# Fitting a helical minibinder to a bacterial tyrosine phosphatase

How can a small helical protein hold on to a surface that is partly oily and partly charged? The site considered here, on a protein tyrosine phosphatase from the Bacteroidota/Chlorobiota group, mixes aromatic and aliphatic side chains with acids, amides and a lysine, spread over helix and loop. A binder has to cover the nonpolar groups without stranding the polar ones away from water.

Target sequence: MRILIICRANSCRSQMAEAILKRLDPGLIVRSAGPEPAEVVHPLTIQAMAEIGIDISQSSTTNINEFVNEDWDFVITVCDIAKESCPVFSGNVRNSIYLKFEDPLAYEGDDEFLMKLIRTTRAQIVNVFEDFYNEFITSK

Starting binder sequence: NAYDEELAEETVEAIAASGKMSEEEARRLLRAAAEEDEEMAQQAVEDVEELREHTDDYELYANQAYANFQVLLSELRKRRRNQ

Computed backbone of the complex, before any changes:
């Protein structure tokens, strides 16, 4: 089963979702990408995942254009993306799902404050993607 | 050391402003959370108050308050299942 997770910058929310879903089931093909990828995965994202035992220090951001010609069982959008920024998929997409999360990096603050927001988003992602996995993946 | 009811009411108002839960429901659930674990509920209302210091965007604040609240409720639910 092939799952693509999309967020605009692919530096925080989609990176966490990819990592969490991979840990739930290592047999899944899970990728993440964005239409406007940041230069790197955000350092606080890496720190937040390390707190729960997941090492994404070697992960990079990816442009969604690398994946639009491939077939996907699920394409999951986890943030608001402008219509003009969203590419058209030429591959087969069986399911398109929106599981939106607030942007923890929309706030300004020191790392301690931003980590609190990222941890909240991480907890939401764990809950939502565990429910997605149990409802749509294991039930098949 | 006491649960701050003024911050709790401000938190309820922020949650309701998200449009995803009524004030009545938010107040009921937050009160129940405080009865179950006063320390966790107090931390949650303090965290929401801290959000106000970091943005002038009330919609962003309200949406984040709702997100924080949902995490609190989820954490408490998980603890009950593990006991």
């Amino acid at each position: 089963m092939r799952i693509l997770i999309i967020c605009r910058a692919n530096s925080c929310r989609s990176q966490m979702a990819e990592a969490i879903l991979k840990r739930l089931d290592p047999g899944l093909i899970v990728r993440s990408a964005g239409p406007e990828p940041a230069e790197v995965v955000h350092p606080l994202t890496i720190q937040a995942m390390a707190e729960i035992g997941i090492d994404i220090s070697q992960s990079s951001t990816t442009n969604i254009n690398e994946f639009v010609n491939e077939d996907w069982d699920f394409v999951i959008t986890v943030c608001d993306i402008a219509k003009e920024s969203c590419p058209v998929f030429s591959g087969n997409v069986r399911n398109s799902i929106y599981l939106k999360f607030e942007d923890p990096l929309a706030y300004e603050g020191d790392d301690e404050f931003l980590m609190k927001l990222i941890r909240t988003t991480r907890a939401q992602i764990v809950n939502v993607f565990e429910d997605f996995y149990n409802e749509f993946i294991t039930s098949k | 050391n006491a649960y701050d009811e003024e911050l709790a009411e401000e938190t309820v108002e922020a949650i309701a402003a998200s449009g995803k839960m009524s004030e009545e429901e938010a107040r009921r659930l937050l009160r129940a959370a405080a009865e179950e674990d006063e320390e966790m509920a107090q931390q949650a209302v303090e965290d929401v108050e801290e959000l106000r210091e970091h943005t002038d965007d009330y919609e962003l604040y309200a949406n984040q308050a709702y997100a924080n609240f949902q995490v609190l409720l989820s954490e408490l639910r998980k603890r009950r299942r593990n006991q």

Every structure here is computed, and the effect of each substitution is inferred from how a model rates the interface, with nothing measured. The binder has 83 residues, and every residue named with a number above 100 belongs to the target. Each mutant is built on and compared with the current lead, the best design up to that point.

## p.Gln64Glu

Gln64, on the binder's fourth helix, rests against the target's Tyr107 and Leu117. What happens when its amide becomes an acid of nearly the same shape?

Prediction: The mutant ranks far worse, and the starting design remains the lead. Glu64 only grazes these residues, and the salt bridge from Asp47 to Lys116 disappears, although Lys78 gains one to Glu130. A negative charge is probably costly beside nonpolar groups and the acidic Glu102.

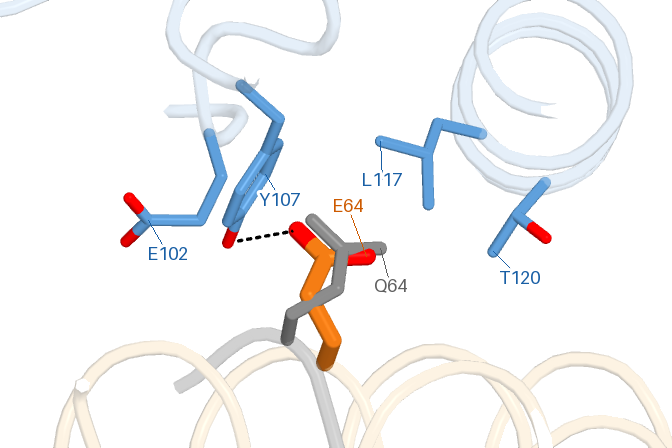
The p.Gln64Glu substitution near Glu102, Tyr107, Leu117 and Thr120, with the old side chain gray, the new one orange and target residues blue. These views use one predicted model apiece and draw its polar contacts as dashes; the description keeps to bonds found in a majority of the models.

## p.Ala2Pro/p.Leu60Lys/p.Gln70Glu

Leu60, in helix 4, lies against Ala106 and Tyr107 and makes a backbone hydrogen bond to the latter. Neither Ala2, in a loop, nor Gln70, in helix 4, has a lasting target contact. How does the binder fare with a proline and two new charges?

Prediction: Predicted binding is improved, and this mutant becomes the current lead. Lys60 preserves the Tyr107 interactions and adds a hydrogen bond to the Ala106 backbone. Glu70 bonds to Gln124, while Pro2 stays clear of the target. Lysine's long stem can pack while its tip donates a hydrogen bond, which may help, but the credit cannot be divided among the substitutions.

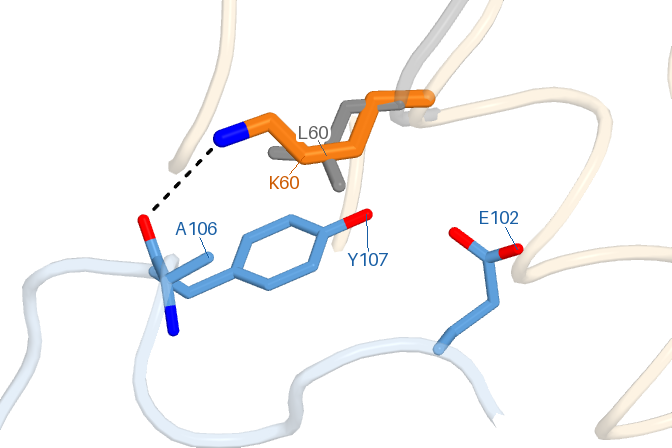
The p.Leu60Lys substitution beside the target's Glu102, Ala106 and Tyr107.

## p.Glu75Gln

Glu75 sits in helix 4 with no persistent partner on the target. Does removing its charge matter?

Prediction: The substitution is predicted to be neutral and is not kept. Gln75 finds no partner either, so the interface seems indifferent to this charge.

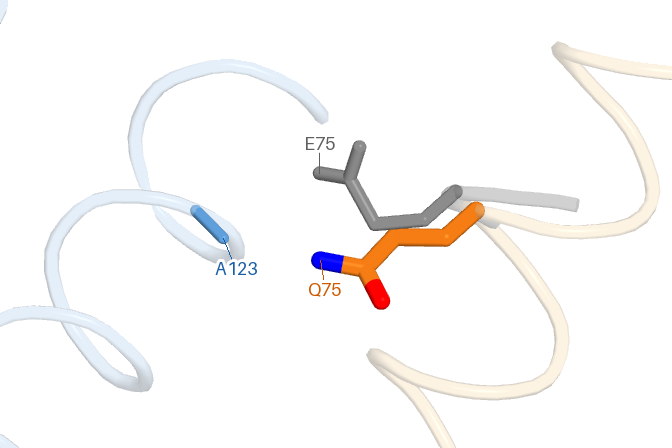
The p.Glu75Gln substitution, shown with the target's Ala123.

## p.Gln64Trp

Gln64 contacts Tyr107 and Leu117 in the current lead. What does a large aromatic ring do in its place?

Prediction: The mutant is inferior by the score and is set aside. Trp64 additionally reaches Glu102, Pro104 and Thr120, but the Asp47 salt bridge, the Lys60 bond to Ala106 and Val71's contact with Thr120 are lost. The ring may make room for itself at the expense of the fit elsewhere.

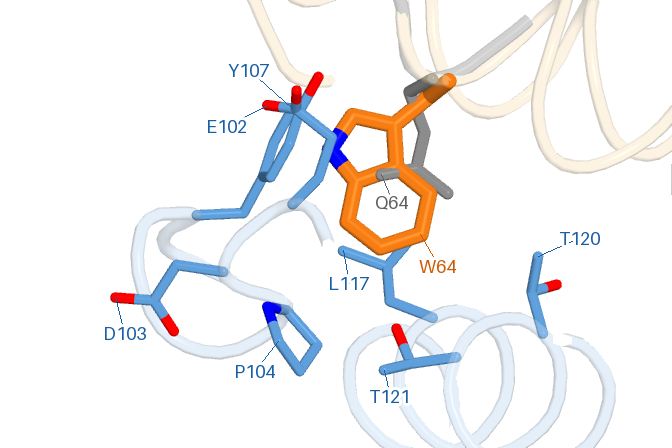
The p.Gln64Trp substitution among the target's Glu102, Pro104, Tyr107, Leu117 and Thr120.

## p.Glu75Asp

This substitution keeps the charge of Glu75, which has no regular target contact, but shortens the side chain. Is length important here?

Prediction: The ranking is about the same, so the lead is retained. Asp75 also lacks a partner, and Val71 slips off Thr120 at no evident cost.

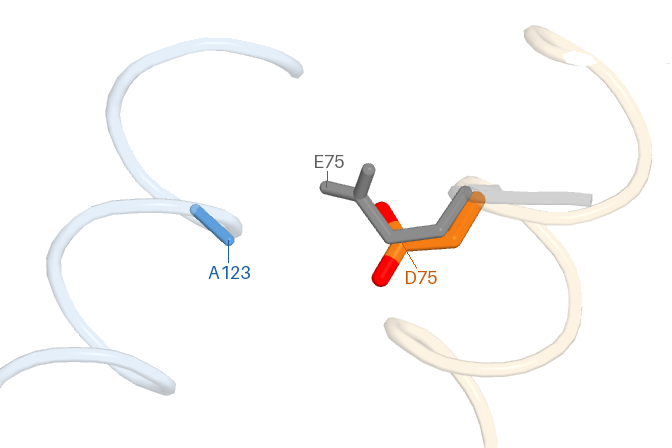
The p.Glu75Asp substitution, shown with the target's Ala123.

## p.Ala67Ser

Ala67, in helix 4, only brushes Thr120 and Gln124. What comes of giving it a hydroxyl?

Prediction: Predicted binding is essentially unchanged, and Ala67 stays. Ser67 hydrogen-bonds to Gln124, and Lys60 settles against Ala106. The new bond may merely replace one with water, leaving little net gain.

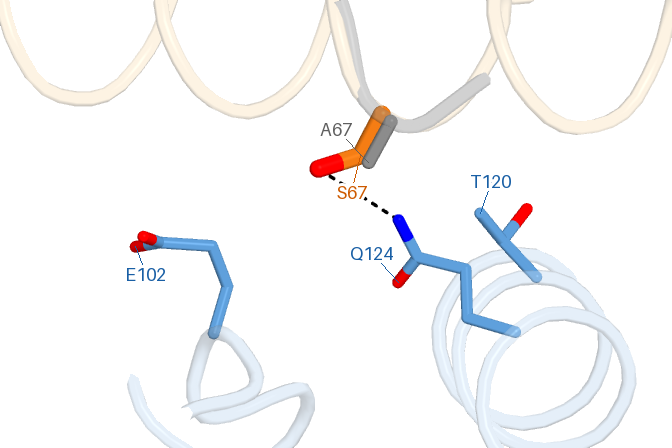
The p.Ala67Ser substitution near the target's Glu102, Thr120 and Gln124.

## p.Asn63Gly/p.Glu70Met/p.Lys78Glu

Along helix 4, Asn63 leans on Glu102, Glu70 bonds to Gln124 and Lys78 bonds to Asn127. How does the interface respond when all three change?

Prediction: The combination is expected to hurt and is dropped. Gly63 hardly meets Glu102, and Met70 and Glu78 have no stable contacts. Besides the lost bonds, glycine tends to weaken helices and Glu78 may be repelled by Glu130, so several causes are plausible.

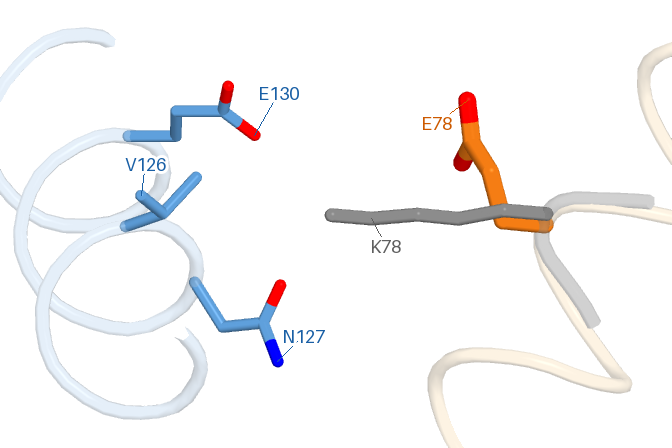
The p.Lys78Glu substitution near the target's Val126, Asn127 and Glu130.

## p.Glu50Asp/p.Asn63Glu/p.Lys78Asp

Glu50, in helix 3, lies against Phe113 and forms a salt bridge with Lys116. Asn63 meets Glu102, and Lys78 bonds to Asn127. How do these three acidic replacements perform?

Prediction: This mutant ranks worse, leaving the lead in place. Asp50 keeps its predecessor's interactions, but Glu63 and Asp78 disengage, and Glu70's bond and Val71's contact with Thr120 vanish. Suspicion falls on the acids introduced near Glu102 and Glu130, though neither is tested alone.

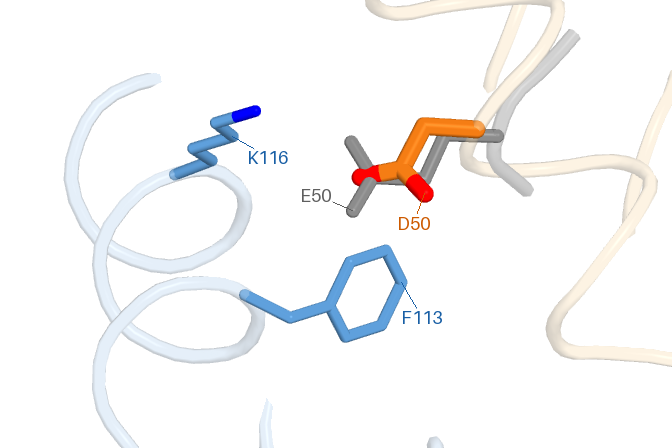
The p.Glu50Asp substitution beside the target's Phe113 and Lys116.

## p.His54Thr/p.Lys60Gln/p.Gln64Phe

His54, in helix 3, touches Phe113. Lys60 engages Ala106 and Tyr107, and Gln64 meets Tyr107 and Leu117. What follows from rearranging this cluster?

Prediction: Predicted binding is greatly reduced, and the mutant is discarded. Thr54 still touches Phe113, and Phe64 spreads onto Glu102, Pro104 and Thr120. Gln60 contacts Tyr107 and Phe113 but lacks the lysine's hydrogen bonds. Those lost bonds, crowding at position 64 or the missing histidine ring could each contribute.

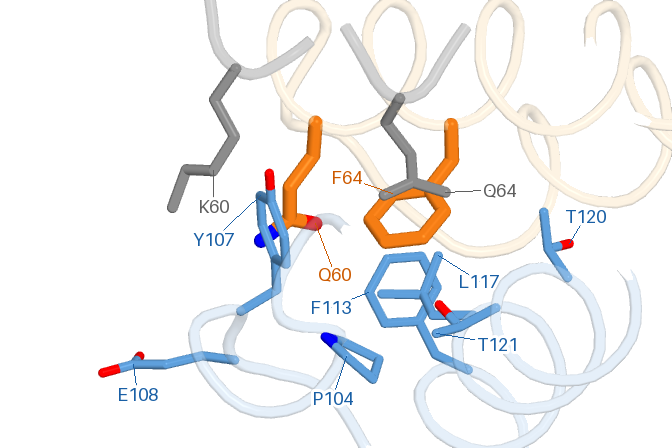
The p.Gln64Phe and p.Lys60Gln substitutions near the target's Pro104, Tyr107, Phe113, Leu117 and Thr120.

## p.Val71Ala

Val71, in helix 4, nestles against Thr120 and Ala123. What is the effect of trimming it to a methyl group?

Prediction: The substitution is predicted to be deleterious, so valine stays. Ala71 scarcely reaches either residue, and Lys78 loses its bond to Asn127. Valine probably fills a space that helps seat this end of the helix.

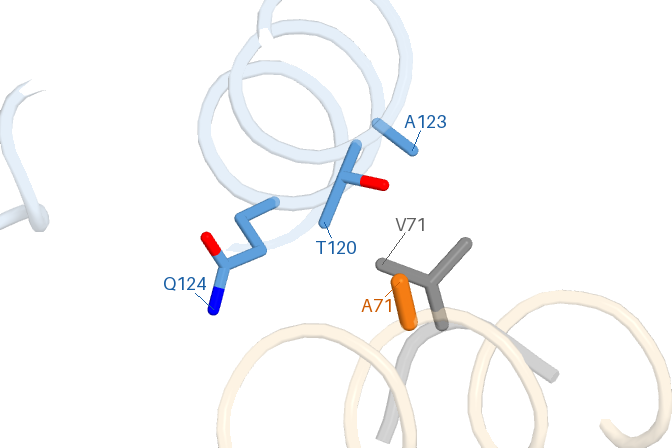
The p.Val71Ala substitution facing the target's Thr120, Ala123 and Gln124.

## p.Asn63Ser/p.Glu70Met/p.Val71Leu

Asn63 contacts Glu102, Glu70 bonds to Gln124, and Val71 covers Thr120 and Ala123. How does a smaller polar residue combine with two larger nonpolar ones?

Prediction: The mutant is inferior by the score and goes no further. Ser63 bonds to Glu102, Leu71 extends to Gln124, and new polar links form to Gln124, Asn127 and Glu130. However, Met70 finds no partner and the Asp47 salt bridge breaks. Helix 4 may gain its contacts by shifting helix 3, but no single cause is isolated.

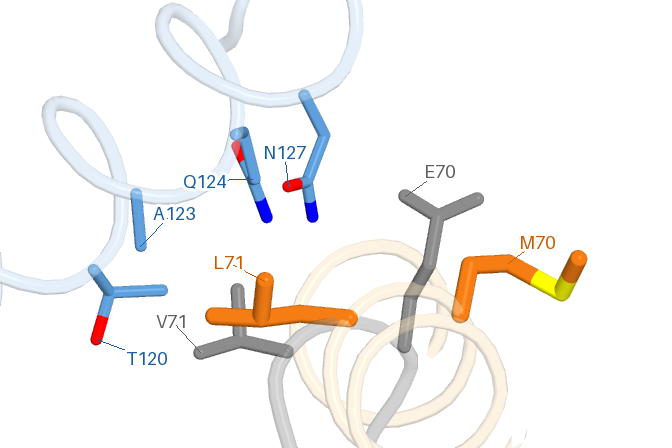
The p.Val71Leu and p.Glu70Met substitutions near the target's Thr120, Ala123, Gln124 and Asn127.

## p.His54Thr

Here His54, whose target partner is Phe113, changes on its own. Can threonine stand in for it?

Prediction: The mutant ranks much worse, and histidine is retained. Thr54 touches both Phe113 and Tyr107, so the contacts alone do not explain the drop. A flat ring may suit Phe113 better than a short, branched side chain. This substitution could also account for much of the loss in the earlier triple mutant containing it.

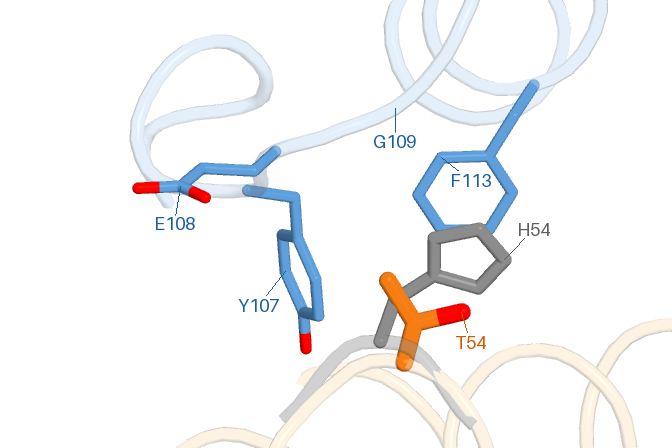
The p.His54Thr substitution near the target's Tyr107, Glu108, Gly109 and Phe113.

## p.Tyr61Leu

Tyr61, in helix 4, only skims Tyr107. Does its aromatic ring matter?

Prediction: The change is predicted to be neutral and is not adopted. Leu61 is equally peripheral. Glu70's bond to Gln124 also disappears, which suggests that this bond is dispensable.

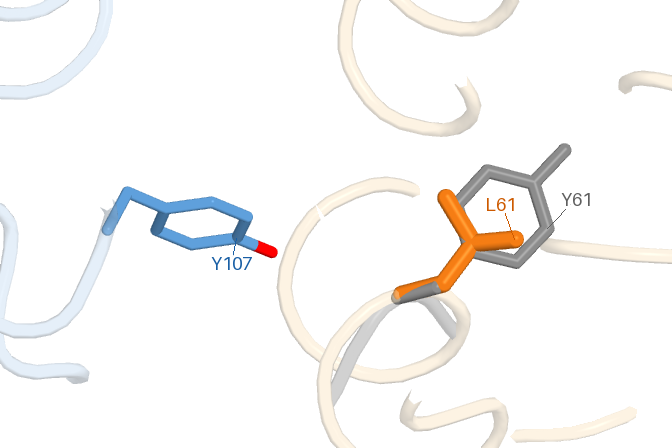
The p.Tyr61Leu substitution beside the target's Tyr107.

## p.Asn63Ala/p.Gln64Glu/p.Ala67Tyr

Asn63 touches Glu102, Gln64 lies on Tyr107 and Leu117, and Ala67 grazes Thr120 and Gln124. What happens when an alanine, an acid and a tyrosine take their places?

Prediction: The set is expected to hurt severely, so the lead stands. Tyr67 packs broadly, from Phe101 and Glu102 to Thr120, Thr121 and Gln124, but Ala63 makes little contact and the Asp47 salt bridge is lost. Glu64 keeps its packing while sitting close to the like charge of Glu102. Given its earlier result alone, it is the likeliest cause.

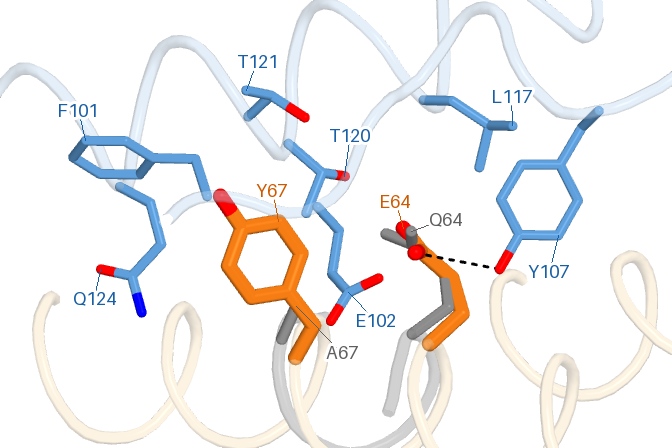
The p.Gln64Glu and p.Ala67Tyr substitutions among the target's Phe101, Glu102, Tyr107, Leu117, Thr120 and Gln124.

## p.Leu51Ile

In the current lead, Leu51 of helix 3 rests on Tyr107 and Phe113. Does moving the branch in its side chain make a difference?

Prediction: The substitution is predicted to be beneficial, and this mutant becomes the current lead. Ile51 keeps both contacts and reaches Leu117, which Leu51 touched in the starting design. With size and polarity conserved, a closer fit to the hydrophobic patch is the likely reason.

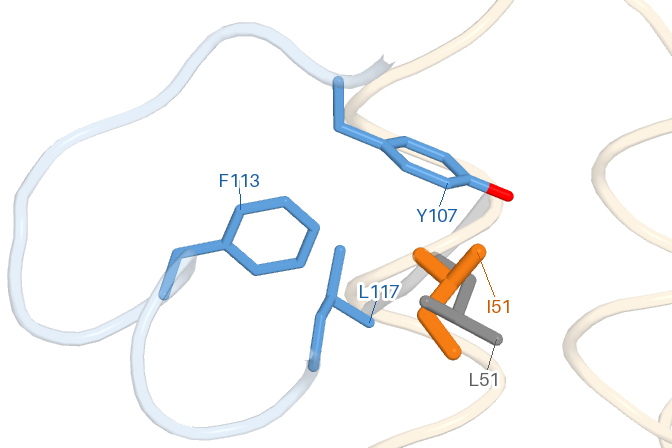
The p.Leu51Ile substitution against the target's Tyr107, Phe113 and Leu117.

## p.Thr55Asn/p.Tyr61His/p.Ser74Asp

Thr55, in the loop after helix 3, lies against Tyr107, which Tyr61 touches lightly. Ser74, in helix 4, bonds to Asn127. What do these polar replacements bring?

Prediction: The mutant is far inferior by the score and is not kept. The model cannot place the binder reliably, so there are no trustworthy contacts to explain the result.

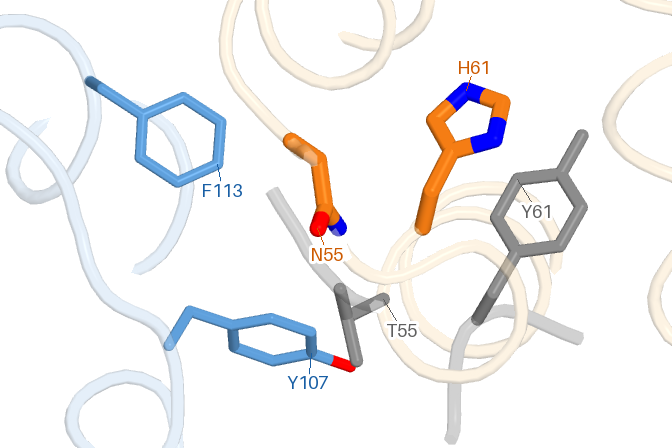
The p.Tyr61His and p.Thr55Asn substitutions, shown with the target's Tyr107 and Phe113.

## p.His54Val/p.Gln64Tyr/p.Glu70Ser

His54 meets Phe113, Gln64 meets Tyr107 and Leu117, and Glu70 bonds to Gln124. How does the design fare with two of them smaller and one larger?

Prediction: Predicted binding is sharply reduced, and the lead is unchanged. Val54 remains on Phe113, Tyr64 trades Tyr107 for Thr120, and Ser70 barely reaches Gln124. The result fits the earlier penalties for a small branched residue at 54 and a ring at 64, without separating them.

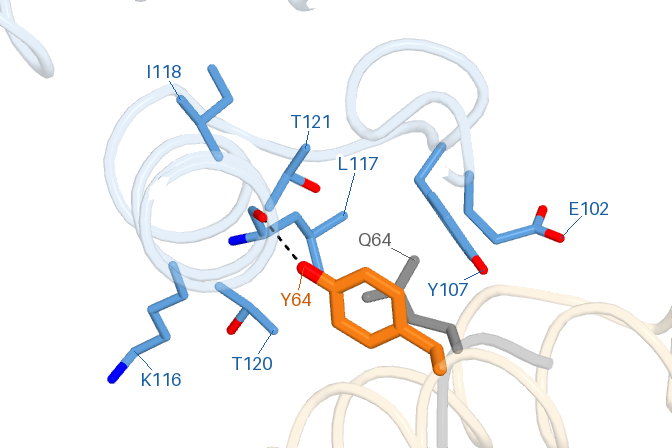
The p.Gln64Tyr substitution near the target's Glu102, Tyr107, Leu117 and Thr120.

## p.Glu50Trp/p.Ile51Val/p.Asn68Ile

Glu50 touches Phe113 and pairs with Lys116, Ile51 covers Tyr107, Phe113 and Leu117, and Asn68, in helix 4, brushes Thr120. What does this more hydrophobic set do?

Prediction: It ranks far worse and is not carried forward. Trp50 lies against Glu112, Phe113 and Lys116 but cannot form a salt bridge. Val51 only grazes Phe113 and Leu117, and Ile68 remains marginal. Gln64 gains a bond to Glu102, but the lost charge pair and looser packing plausibly outweigh it.

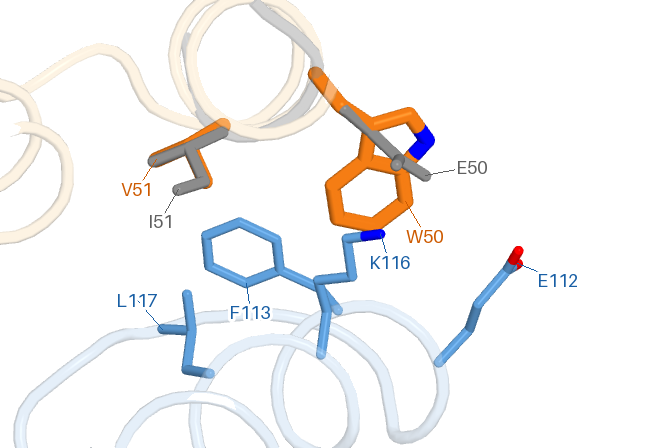
The p.Glu50Trp and p.Ile51Val substitutions near the target's Glu112, Phe113, Lys116 and Leu117, with the old binder superposed on the new pose.

## What this target asks of a binder

The best design carries p.Ala2Pro/p.Leu51Ile/p.Leu60Lys/p.Gln70Glu. It ranks far better than the starting binder, and its interface is predicted with confidence.

Final binder sequence: NPYDEELAEETVEAIAASGKMSEEEARRLLRAAAEEDEEMAQQAVEDVEEIREHTDDYEKYANQAYANFEVLLSELRKRRRNQ

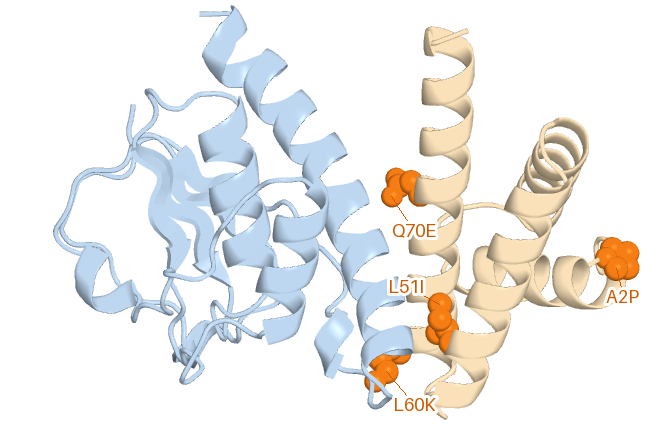
The final complex, with the target pale blue, the binder pale orange and the side chains that differ from the start as orange spheres.

The predictions favor a close fit over the target's Tyr107, Phe113 and Leu117. On the binder, that means isoleucine at 51, histidine at 54 and neutral, moderately sized glutamine at 64, with valine at 71 facing Ala123. These preferences have the clearest support, since each position is tested alone.

The surrounding contacts are less firmly established. The best model has acids at 47 and 50 paired with Lys116, Thr55 and Lys60 on the Tyr107 loop, Asn63 against Glu102, Glu70 bonded to Gln124, and Ser74 and Lys78 bonded to Asn127. Positions 61, 67 and 75 tolerate the modest single substitutions tried.

The predictions disfavor an acid or a bulky ring at 64, a small branched residue at 54 and shrinking Val71. More tentatively, they argue against acids at 63 and 78, near the target's own negative charges. Added contacts count for little in these models when they come at the expense of the existing fit.